# Nanobody substitutions against a Streptomycetaceae peptidoglycan-binding domain-containing protein

Target, a peptidoglycan-binding domain-containing protein from Streptomycetaceae: MRTLFTGITRKAGIAVAAAGIATGIMAGTATASTSAGWIGPGQTNNSHGVWCVQAAINASPVPTPILDEDGRYGSKTEAGIKAFQKYYHLTTNGKADGIVGPKTGNKVWDLDDNSTYCYTYVPTTY

Starting nanobody, numbered sequentially along the chain: QVQLQESGGGLVQAGGSLRLSCTYSGQTFRFSYRGWFRQAPGKERETVATISGAGNRIQYADAVKGRFTISRDNAKDTVYLEMNSLKPEDTAVYYCASLRMSRGELVAINWGQGTQVTVSS

Predicted starting complex, target first:
């Protein structure tokens, strides 16, 4: 019973966790984040995930122009992602790549207060 | 769903102070922009102040600059409006709202029920 859902104890607002540790079974609930499409140049750019990224950047203290929260990926959103990555040190070899994979996605989801909606559409390691 | 609840309104003498609070309940949009708006009888609802999720971007209407202060406490999911040096012209129903950026403007997506502020001479 204290399985993946409660054993991880992110239960304050979170649904069910996976069977293994970070990737276990969630009885069909919040598993989509580990398989969620990435966001960035040449990526899936699901509009719900893009919206979650835009909202998180706007909620953040990152000194970048406020993004329209329209779920559409474009050069302004890309620039916002790069600024976000630089601010939070989410770079690879010192470069912000503008791609929201699991590492950047973890911070996005944190700023979305671990919402179950954005968990579905933003890649994370959880 | 999302709910916003204002409190702290009431009757106050000119020159006095009030502090409004607005508590957010919901599982999404907790760190979106918040705003205070007001509507006097026979007038259109107008923006009073807005604040970003992190609290680092704040705007005020000219009529309230220097007298009102917006702030937020994200641990309590609450946004505040500290109103000082109140004038009879500040009499209105005050609403809080959650906002999103759309087409270069902050637009309200959820509204509270409002709280009456009455400033007597």
């Amino acid at each position: 019973m204290r399985t993946l859902f409660t054993g991880i104890t992110r239960k304050a607002g979170i649904a069910v966790a996976a069977a293994g540790i970070a990737t276990g079974i969630m009885a069909g609930t919040a598993t989509a984040s580990t398989s969620a499409g990435w966001i960035g140049p040449g990526q899936t750019n699901n509009s719900h995930g893009v919206w979650c990224v835009q909202a998180a950047i706007n909620a953040s203290p990152v000194p970048t122009p406020i993004l329209d929260e329209d779920g559409r990926y474009g050069s302004k959103t890309e620039a916002g992602i790069k600024a976000f990555q630089k601010y939070y040190h989410l770079t690879t070899n010192g470069k912000a790549d503008g791609i929201v994979g699991p590492k950047t996605g973890n911070k996005v989801w944190d700023l979305d207060d671990n919402s179950t909606y954005c968990y579905t559409y933003v890649p994370t390691t959880y | 769903q999302v709910q916003l609840q204002e409190s702290g309104g009431g009757l106050v003498q000119a020159g006095g102070s009030l502090r409004l609070s607005c508590t957010y309940s919901g599982q999404t949009f907790r760190f979106s922009y918040r705003g205070w708006f007001r509507q006097a009888p026979g007038k259109e609802r107008e923006t009073v102040a807005t604040i970003s999720g992190a609290g680092n971007r704040i705007q005020y209407a000219d009529a309230v600059k220097g007298r009102f202060t917006i702030s937020r406490d994200n641990a309590k999911d609450t946004v505040y409006l500290e109103m000082n040096s109140l004038k009879p012209e500040d009499t209105a129903v005050y609403y809080c709202a959650s906002l999103r950026m759309s087409r270069g403007e902050l637009v309200a997506i959820n509204w509270g029920q409002g709280t009456q502020v009455t400033v007597s001479s």

All structures and effects described here are computed predictions, and none has been tested experimentally.

## Design 1: Ala54Ile + Arg57Gly

For the binder carrying Ala54Ile + Arg57Gly, predicted association with the target is disfavored relative to the incumbent (the best design so far, here the starting nanobody). In the incumbent's CDR2, Ala54 makes a backbone-to-backbone hydrogen bond with target Ala59 and rests on target Pro61. Arg57 bonds to the backbone of target Thr64 and lies against Ile66. The variant cannot be placed reliably, so either the added bulk or the missing side chain could be responsible.

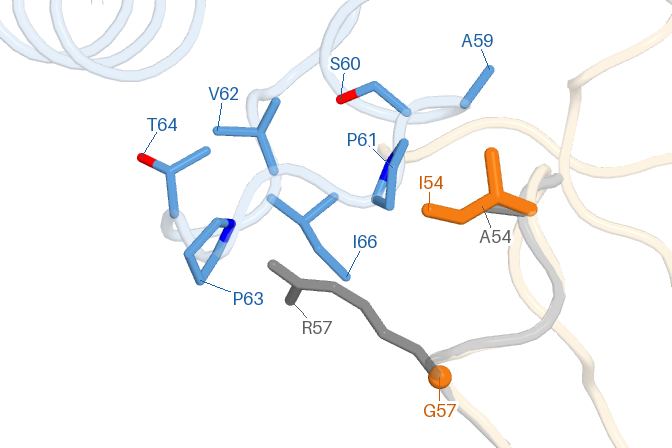
Ala54Ile + Arg57Gly laid onto the earlier pose near target Ala59, Pro61, Thr64 and Ile66, with old side chains gray, new ones orange and target residues blue. Each close-up shows one of several predicted models, with close polar atoms joined by dashes; the text goes by what most predictions agree on, which may be fewer bonds.

## Design 2: Phe29Ile + Arg57Tyr

With Phe29Ile + Arg57Tyr, modelled binding worsens. The pair removes the CDR1 ring that lies against target Trp51 and replaces the arginine that reaches the backbone of target Thr64. No dependable pose emerges, and the two effects cannot be separated.

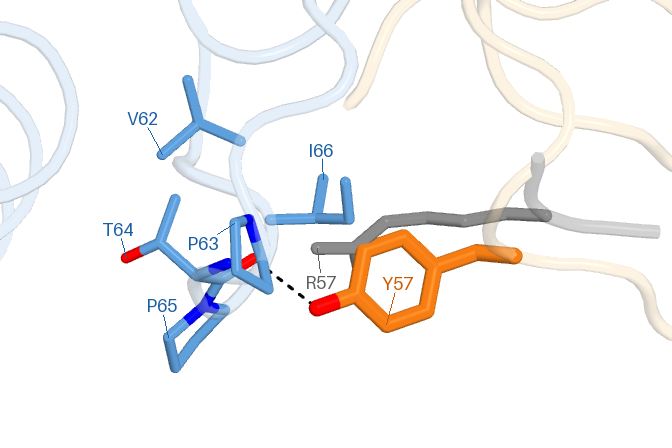
Arg57Tyr beside target residues Val62 through Ile66.

## Design 3: Ala54Gln

With the incumbent as the baseline, Ala54Gln lowers predicted affinity. The alanine sits close to target Ala59 and Pro61, whereas the glutamine variant has no well-defined placement. A backbone-to-backbone bond holds the chains close together, which probably leaves little room for a longer side chain.

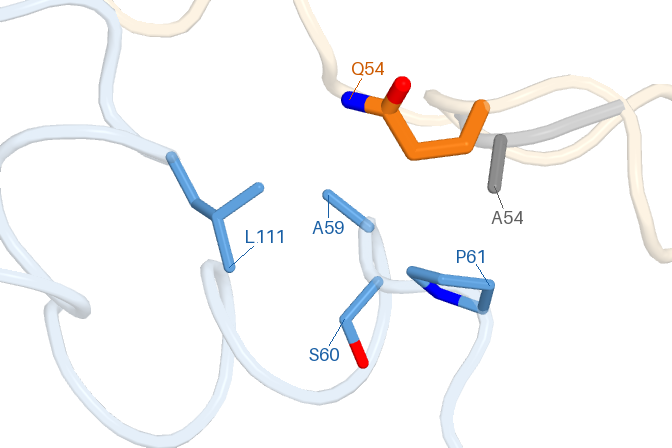
Ala54Gln near target Ala59, Ser60, Pro61 and Leu111.

## Design 4: Phe31Leu

In silico, the Phe31Leu variant's affinity improves over the incumbent's. In CDR1, Phe31 lies against target Asp113, while Leu31 lightly brushes target Ala59 and Leu111, more natural neighbors for a nonpolar group. The binder also repositions, bringing its Arg100 against target Trp51, so the benefit may come from the overall fit. Leu31 is carried forward.

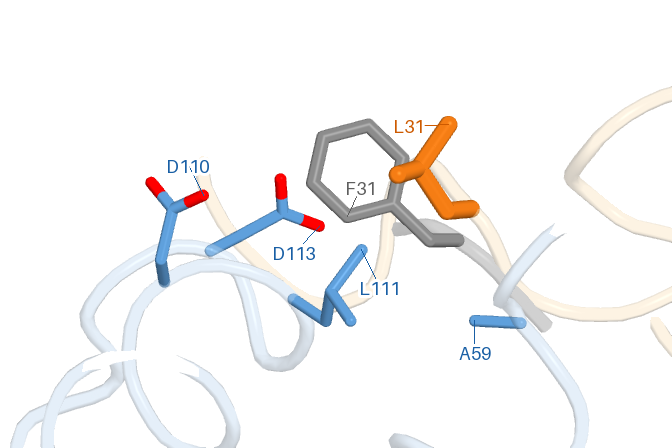
Phe31Leu among target Ala59, Asp110, Leu111 and Asp113.

## Design 5: Thr28Gly + Ser52Asn

If Thr28Gly + Ser52Asn is introduced, binding is predicted to be better. Thr28 in CDR1 only grazes target Ser115, and Gly28 makes no lasting contact. In CDR2, Ser52 scarcely reaches target Asn58, but the longer Asn52 hydrogen-bonds to its backbone. The pose moves again, and binder Arg100 leaves target Trp51. The new bond is a plausible source of the gain, though neither substitution is tried alone. Both are kept.

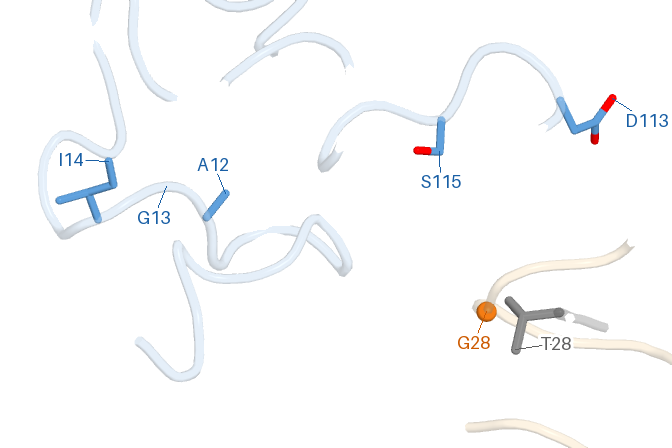
Thr28Gly near target Ala12, Gly13, Ile14, Asp113 and Ser115.

## Design 6: Met101Ser

Once Met101Ser is introduced, binding is expected to stay level with the incumbent. Met101 in CDR3 lies along target Ile66, Leu67 and Asp68. Ser101 still touches Ile66 and hydrogen-bonds to Asp68 and the Leu67 backbone, and both residues pair backbone-to-backbone with target Glu69. Polar bonds appear to offset the lost packing. The incumbent retains Met101.

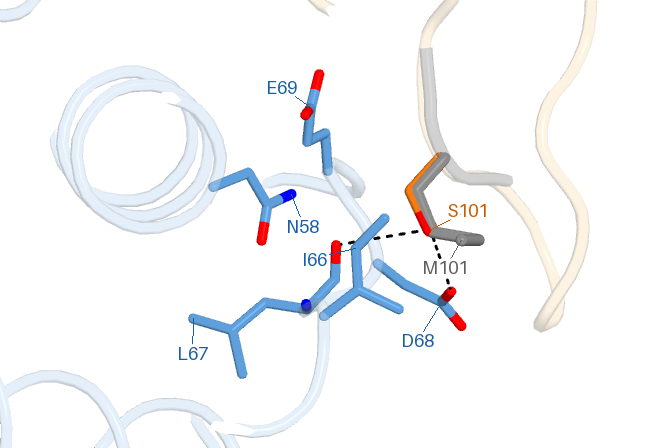
Met101Ser beside target Asn58 and Ile66 through Glu69.

## Design 7: Tyr33Trp + Ala54Leu

For the binder carrying Tyr33Trp + Ala54Leu, predicted association is less favorable than for the incumbent. Tyr33 in CDR1 lightly touches target Asn58 and Ile66, while Trp33 merely skims target Glu69. Leu54 rests on target Ala59 but lacks the alanine's backbone bond to it and its packing with Ser60 and Pro61.

In the shifted pose, binder Arg100 and Met101 gain contacts with target Glu69, but Met101 leaves target Leu67 and Asp68, and binder Arg57 loses a bond to target Val62. The larger side chains may together push the binder out of register.

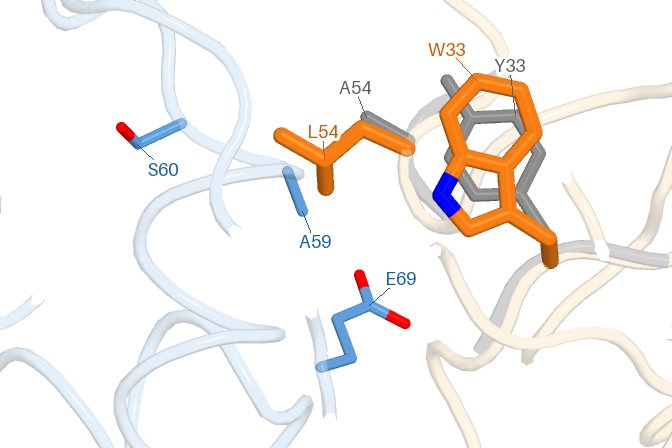
Tyr33Trp + Ala54Leu near target Ala59, Ser60 and Glu69, with the old binder laid onto the new pose.

## Design 8: Phe29Gly + Leu31Glu + Arg57Ile

With Phe29Gly + Leu31Glu + Arg57Ile, modelled binding worsens sharply. In the incumbent, Phe29 nestles against target Ala55, Ala59, Leu111 and Asp112, Leu31 meets target Leu111, and Arg57 bonds to the backbone of target Val62 and Thr64. The variant has no reliable pose. It removes a ring, puts a charge beside a nonpolar patch and deletes a hydrogen-bond donor, any of which could be costly.

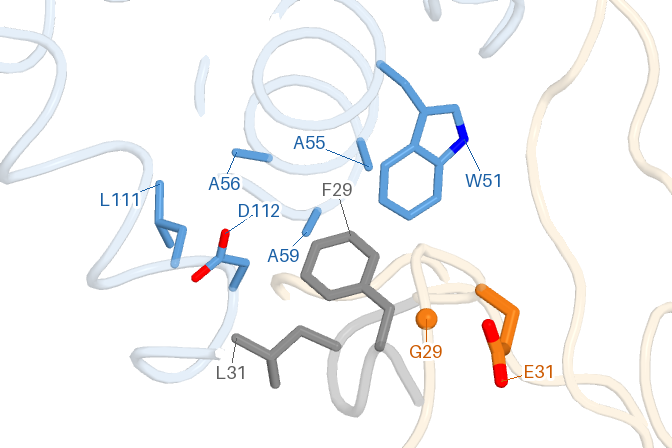
Phe29Gly + Leu31Glu laid onto the earlier pose, near target Trp51, Ala55, Ala59, Leu111 and Asp112.

## Design 9: Asn56Phe

Relative to the incumbent, Asn56Phe greatly lowers predicted affinity. Asn56 in CDR2 hydrogen-bonds to the backbone of target Pro61, while Phe56 can only lean against that residue. The pose shifts, placing binder Arg100 against target Glu69 but also bringing binder Asp77 near the like-charged target Asp113. The lost bond and this repulsion likely outweigh the added packing.

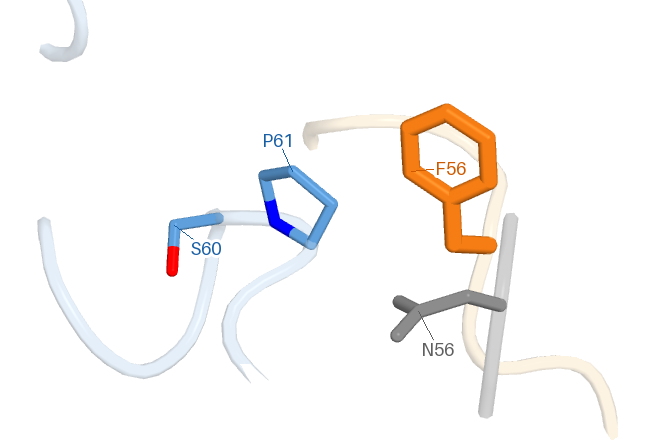
Asn56Phe beside target Ser60 and Pro61.

## Design 10: Arg30Ser + Arg100Pro

In silico, the Arg30Ser + Arg100Pro variant's affinity falls far below the incumbent's. Arg30 in CDR1 lies against target Asp113 and forms a salt bridge with it, while Arg100 in CDR3 hardly reaches target Glu69. The variant cannot be positioned with confidence. Serine cannot supply the salt bridge and proline may distort CDR3, but their shares are unknown.

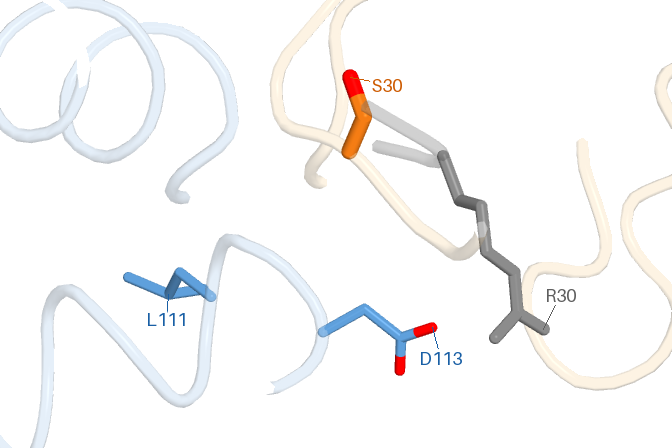
Arg30Ser laid onto the earlier pose, near target Leu111 and Asp113.

## Design 11: Tyr33Phe

If Tyr33Phe is made, binding is predicted to be stronger. The tyrosine only brushes target Asn58 and Ile66, whereas the phenylalanine sits firmly against both. Removing the hydroxyl presumably lets the ring settle closer without burying a polar group. Phe33 joins the incumbent.

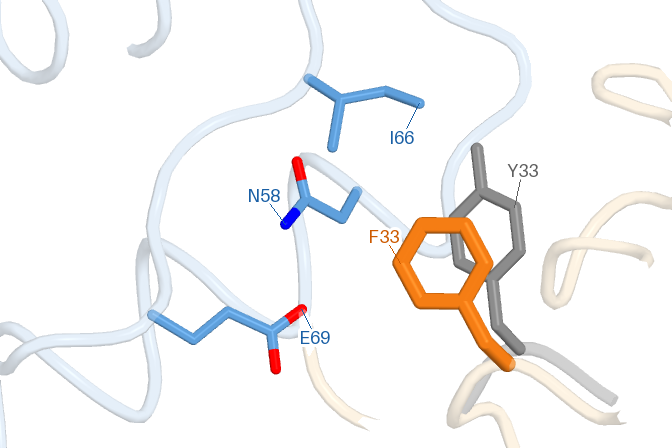
Tyr33Phe near target Asn58, Ile66 and Glu69.

## Design 12: Ser32Arg + Arg57Lys + Met101Ser

Once Ser32Arg + Arg57Lys + Met101Ser is introduced, binding is expected to increase over the incumbent. Ser32 in CDR1 has no stable partner, but Arg32 lies against target Trp51 and forms a salt bridge with target Glu69. Lys57 keeps the arginine's bond to the target Val62 backbone while giving up Thr64 and Ile66. Ser101 trades most of the methionine's packing for bonds to target Leu67 and Asp68, and binder Arg100 loses a bond to the target Glu69 backbone.

Met101Ser alone was neutral in an earlier background, and Lys57 sheds contacts, so Arg32 is the likeliest contributor, although it is not isolated. All three are carried forward.

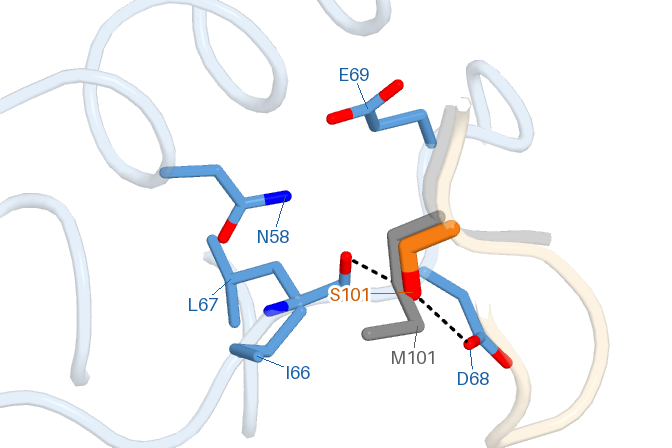
Met101Ser near target Asn58 and Ile66 through Glu69, with the old binder laid onto the new pose.

## Design 13: Phe33Asn + Ser101Leu

For the binder carrying Phe33Asn + Ser101Leu, predicted association is strongly disfavored relative to the incumbent. The pair removes the ring on target Asn58 and Ile66, along with the hydroxyl that bonds near target Asp68, and no trustworthy pose remains. Since position 101 has accommodated the nonpolar methionine, the missing ring is the stronger suspect, though branched leucine may also fit poorly.

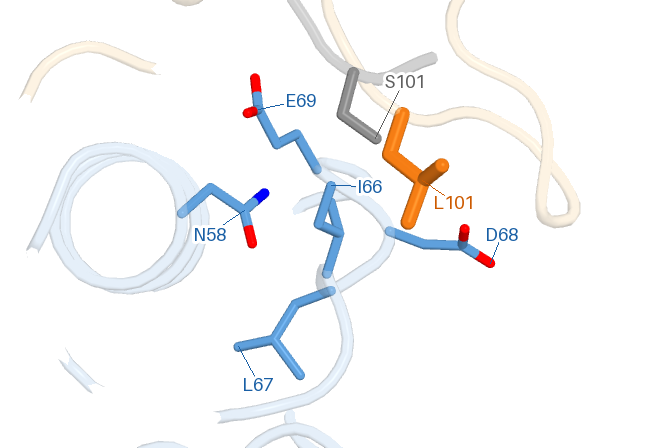
Ser101Leu beside target Asn58 and Ile66 through Glu69.

## Design 14: Phe33Ala

With Phe33Ala, modelled binding worsens markedly. Unlike the phenylalanine, Ala33 makes no steady contact with target Asn58 or Ile66. Binder Leu106 now meets target Ile66, but apparently cannot compensate. This single substitution points to the ring as a major support of the interface.

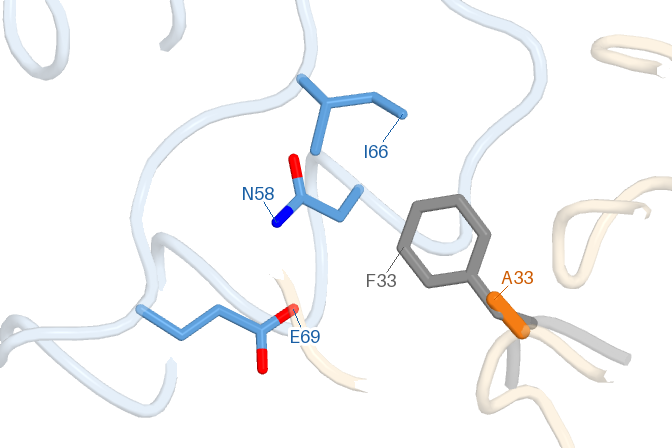
Phe33Ala near target Asn58, Ile66 and Glu69.

## Design 15: Asn56Arg + Lys57Tyr + Arg100Ala

Against the incumbent, Asn56Arg + Lys57Tyr + Arg100Ala greatly reduces predicted affinity. Arg56 lies on target Pro61 and Pro63 but lacks the asparagine's bond to the Pro61 backbone. Tyr57 keeps the bond to target Val62, adds one to Thr64 and rests on Ile66. Ala100, like the arginine, only grazes target Glu69.

The pose shifts, separating binder Phe33 from target Asn58 and loosening binder Ser101 against target Glu69. The lost bond at position 56 echoes Asn56Phe, but no single substitution can be blamed.

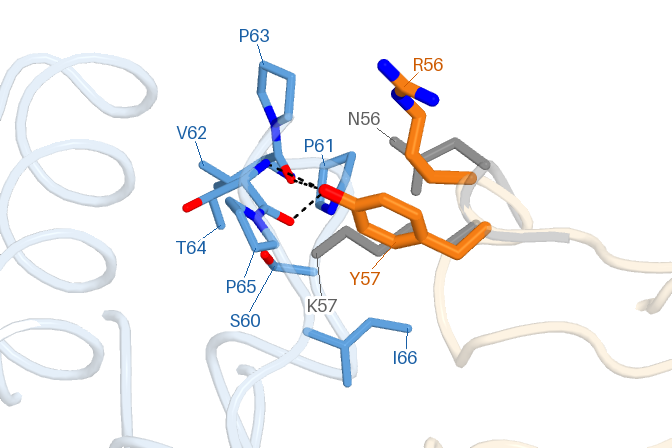
Asn56Arg + Lys57Tyr along target residues Ser60 through Ile66.

## Design 16: Ala54Pro

In silico, the Ala54Pro variant's affinity declines steeply from the incumbent's. Pro54 touches target Ala59, Ser60 and Pro61, but the backbone bond to Ala59 disappears, consistent with proline's lack of an amide hydrogen. Binder Asn52 also loses its bonds to target Asn58 and Ser60, and binder Asn56 no longer rests on target Pro61. A regained bond from binder Arg100 to the target Glu69 backbone seems small compensation for disrupting CDR2.

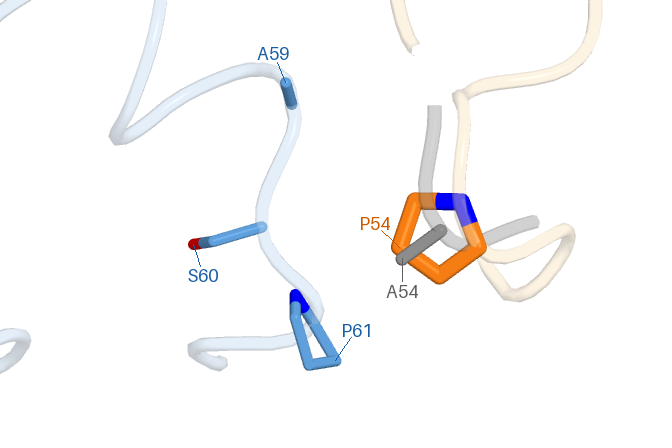
Ala54Pro beside target Ala59, Ser60 and Pro61.

## Design 17: Arg100Ser

If Arg100Ser is made, binding is predicted to be better. The arginine scarcely touches target Glu69 despite their opposite charges, whereas Ser100 hydrogen-bonds to it. Neighboring binder Ser101 loses its bond to target Leu67 and its packing against Glu69. A short, well-placed donor seems more useful here than a long, loosely engaged cation. Ser100 is kept.

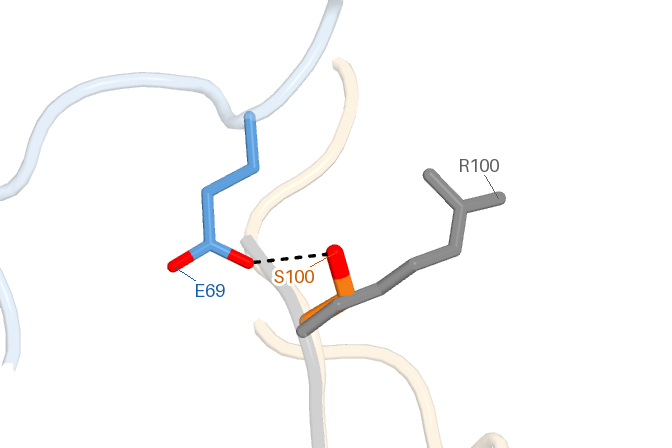
Arg100Ser beside target Glu69.

## Design 18: Ser102Asp

Once Ser102Asp is introduced, binding is expected to remain level with the incumbent. Both residues make only glancing contact with target Asp68, which may explain why the added negative charge has no clear cost. The incumbent retains Ser102.

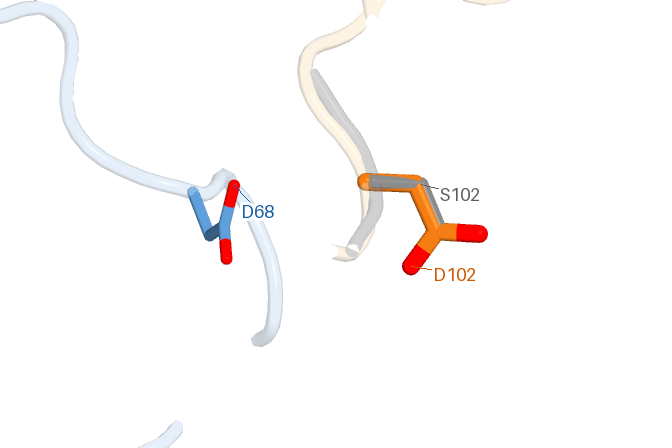
Ser102Asp near target Asp68, with the old binder laid onto the new pose.

## The resulting binder

Design 17 is the best overall, with a confidently modelled interface and predicted binding far better than the starting nanobody's. It carries Thr28Gly + Phe31Leu + Ser32Arg + Tyr33Phe + Ser52Asn + Arg57Lys + Arg100Ser + Met101Ser.

Its sequence is: QVQLQESGGGLVQAGGSLRLSCTYSGQGFRLRFRGWFRQAPGKERETVATINGAGNKIQYADAVKGRFTISRDNAKDTVYLEMNSLKPEDTAVYYCASLSSSRGELVAINWGQGTQVTVSS

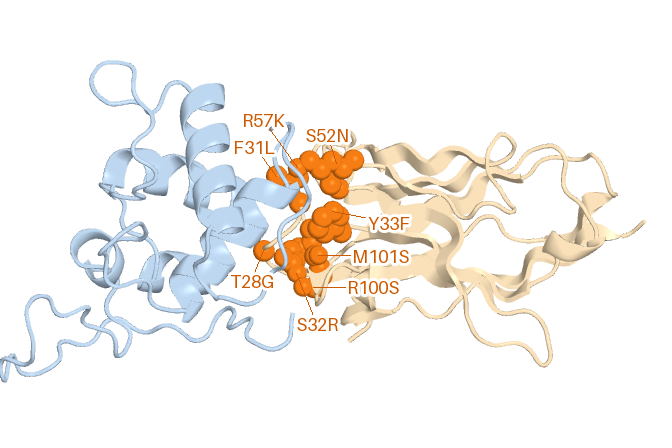
The whole final complex, with the target pale blue, the binder pale orange and side chains that differ from the start as orange spheres.

## What this target wants from a binder

In CDR1, the predictions favor nonpolar packing combined with positive charge. Phe33 against target Asn58 and Ile66 is the best-supported choice, outperforming both tyrosine and alanine. Leu31 suits target Leu111, and Phe29 fits among target Trp51, Asp112, Ser115 and Cys118. Arg30 and Arg32 pair with target Asp113 and Glu69, although positions 29, 30 and 32 are only varied in combinations.

In CDR2, they favor a close fit to the target's backbone from Asn58 to Val62. Alanine at 54 keeps the backbone pairing with target Ala59, with asparagines at 52 and 56 and lysine or arginine at 57 supplying further hydrogen bonds.

In CDR3, they favor serine at 100 to bond with target Glu69, and accept serine or methionine at 101. The backbones of binder residues 101, 103 and 104 hold target Glu69 and Asp68, while position 102 tolerates aspartate.

The predictions argue against larger side chains or proline at 54, removing the ring at 33, and trading the hydrogen bond at 56 for bulk.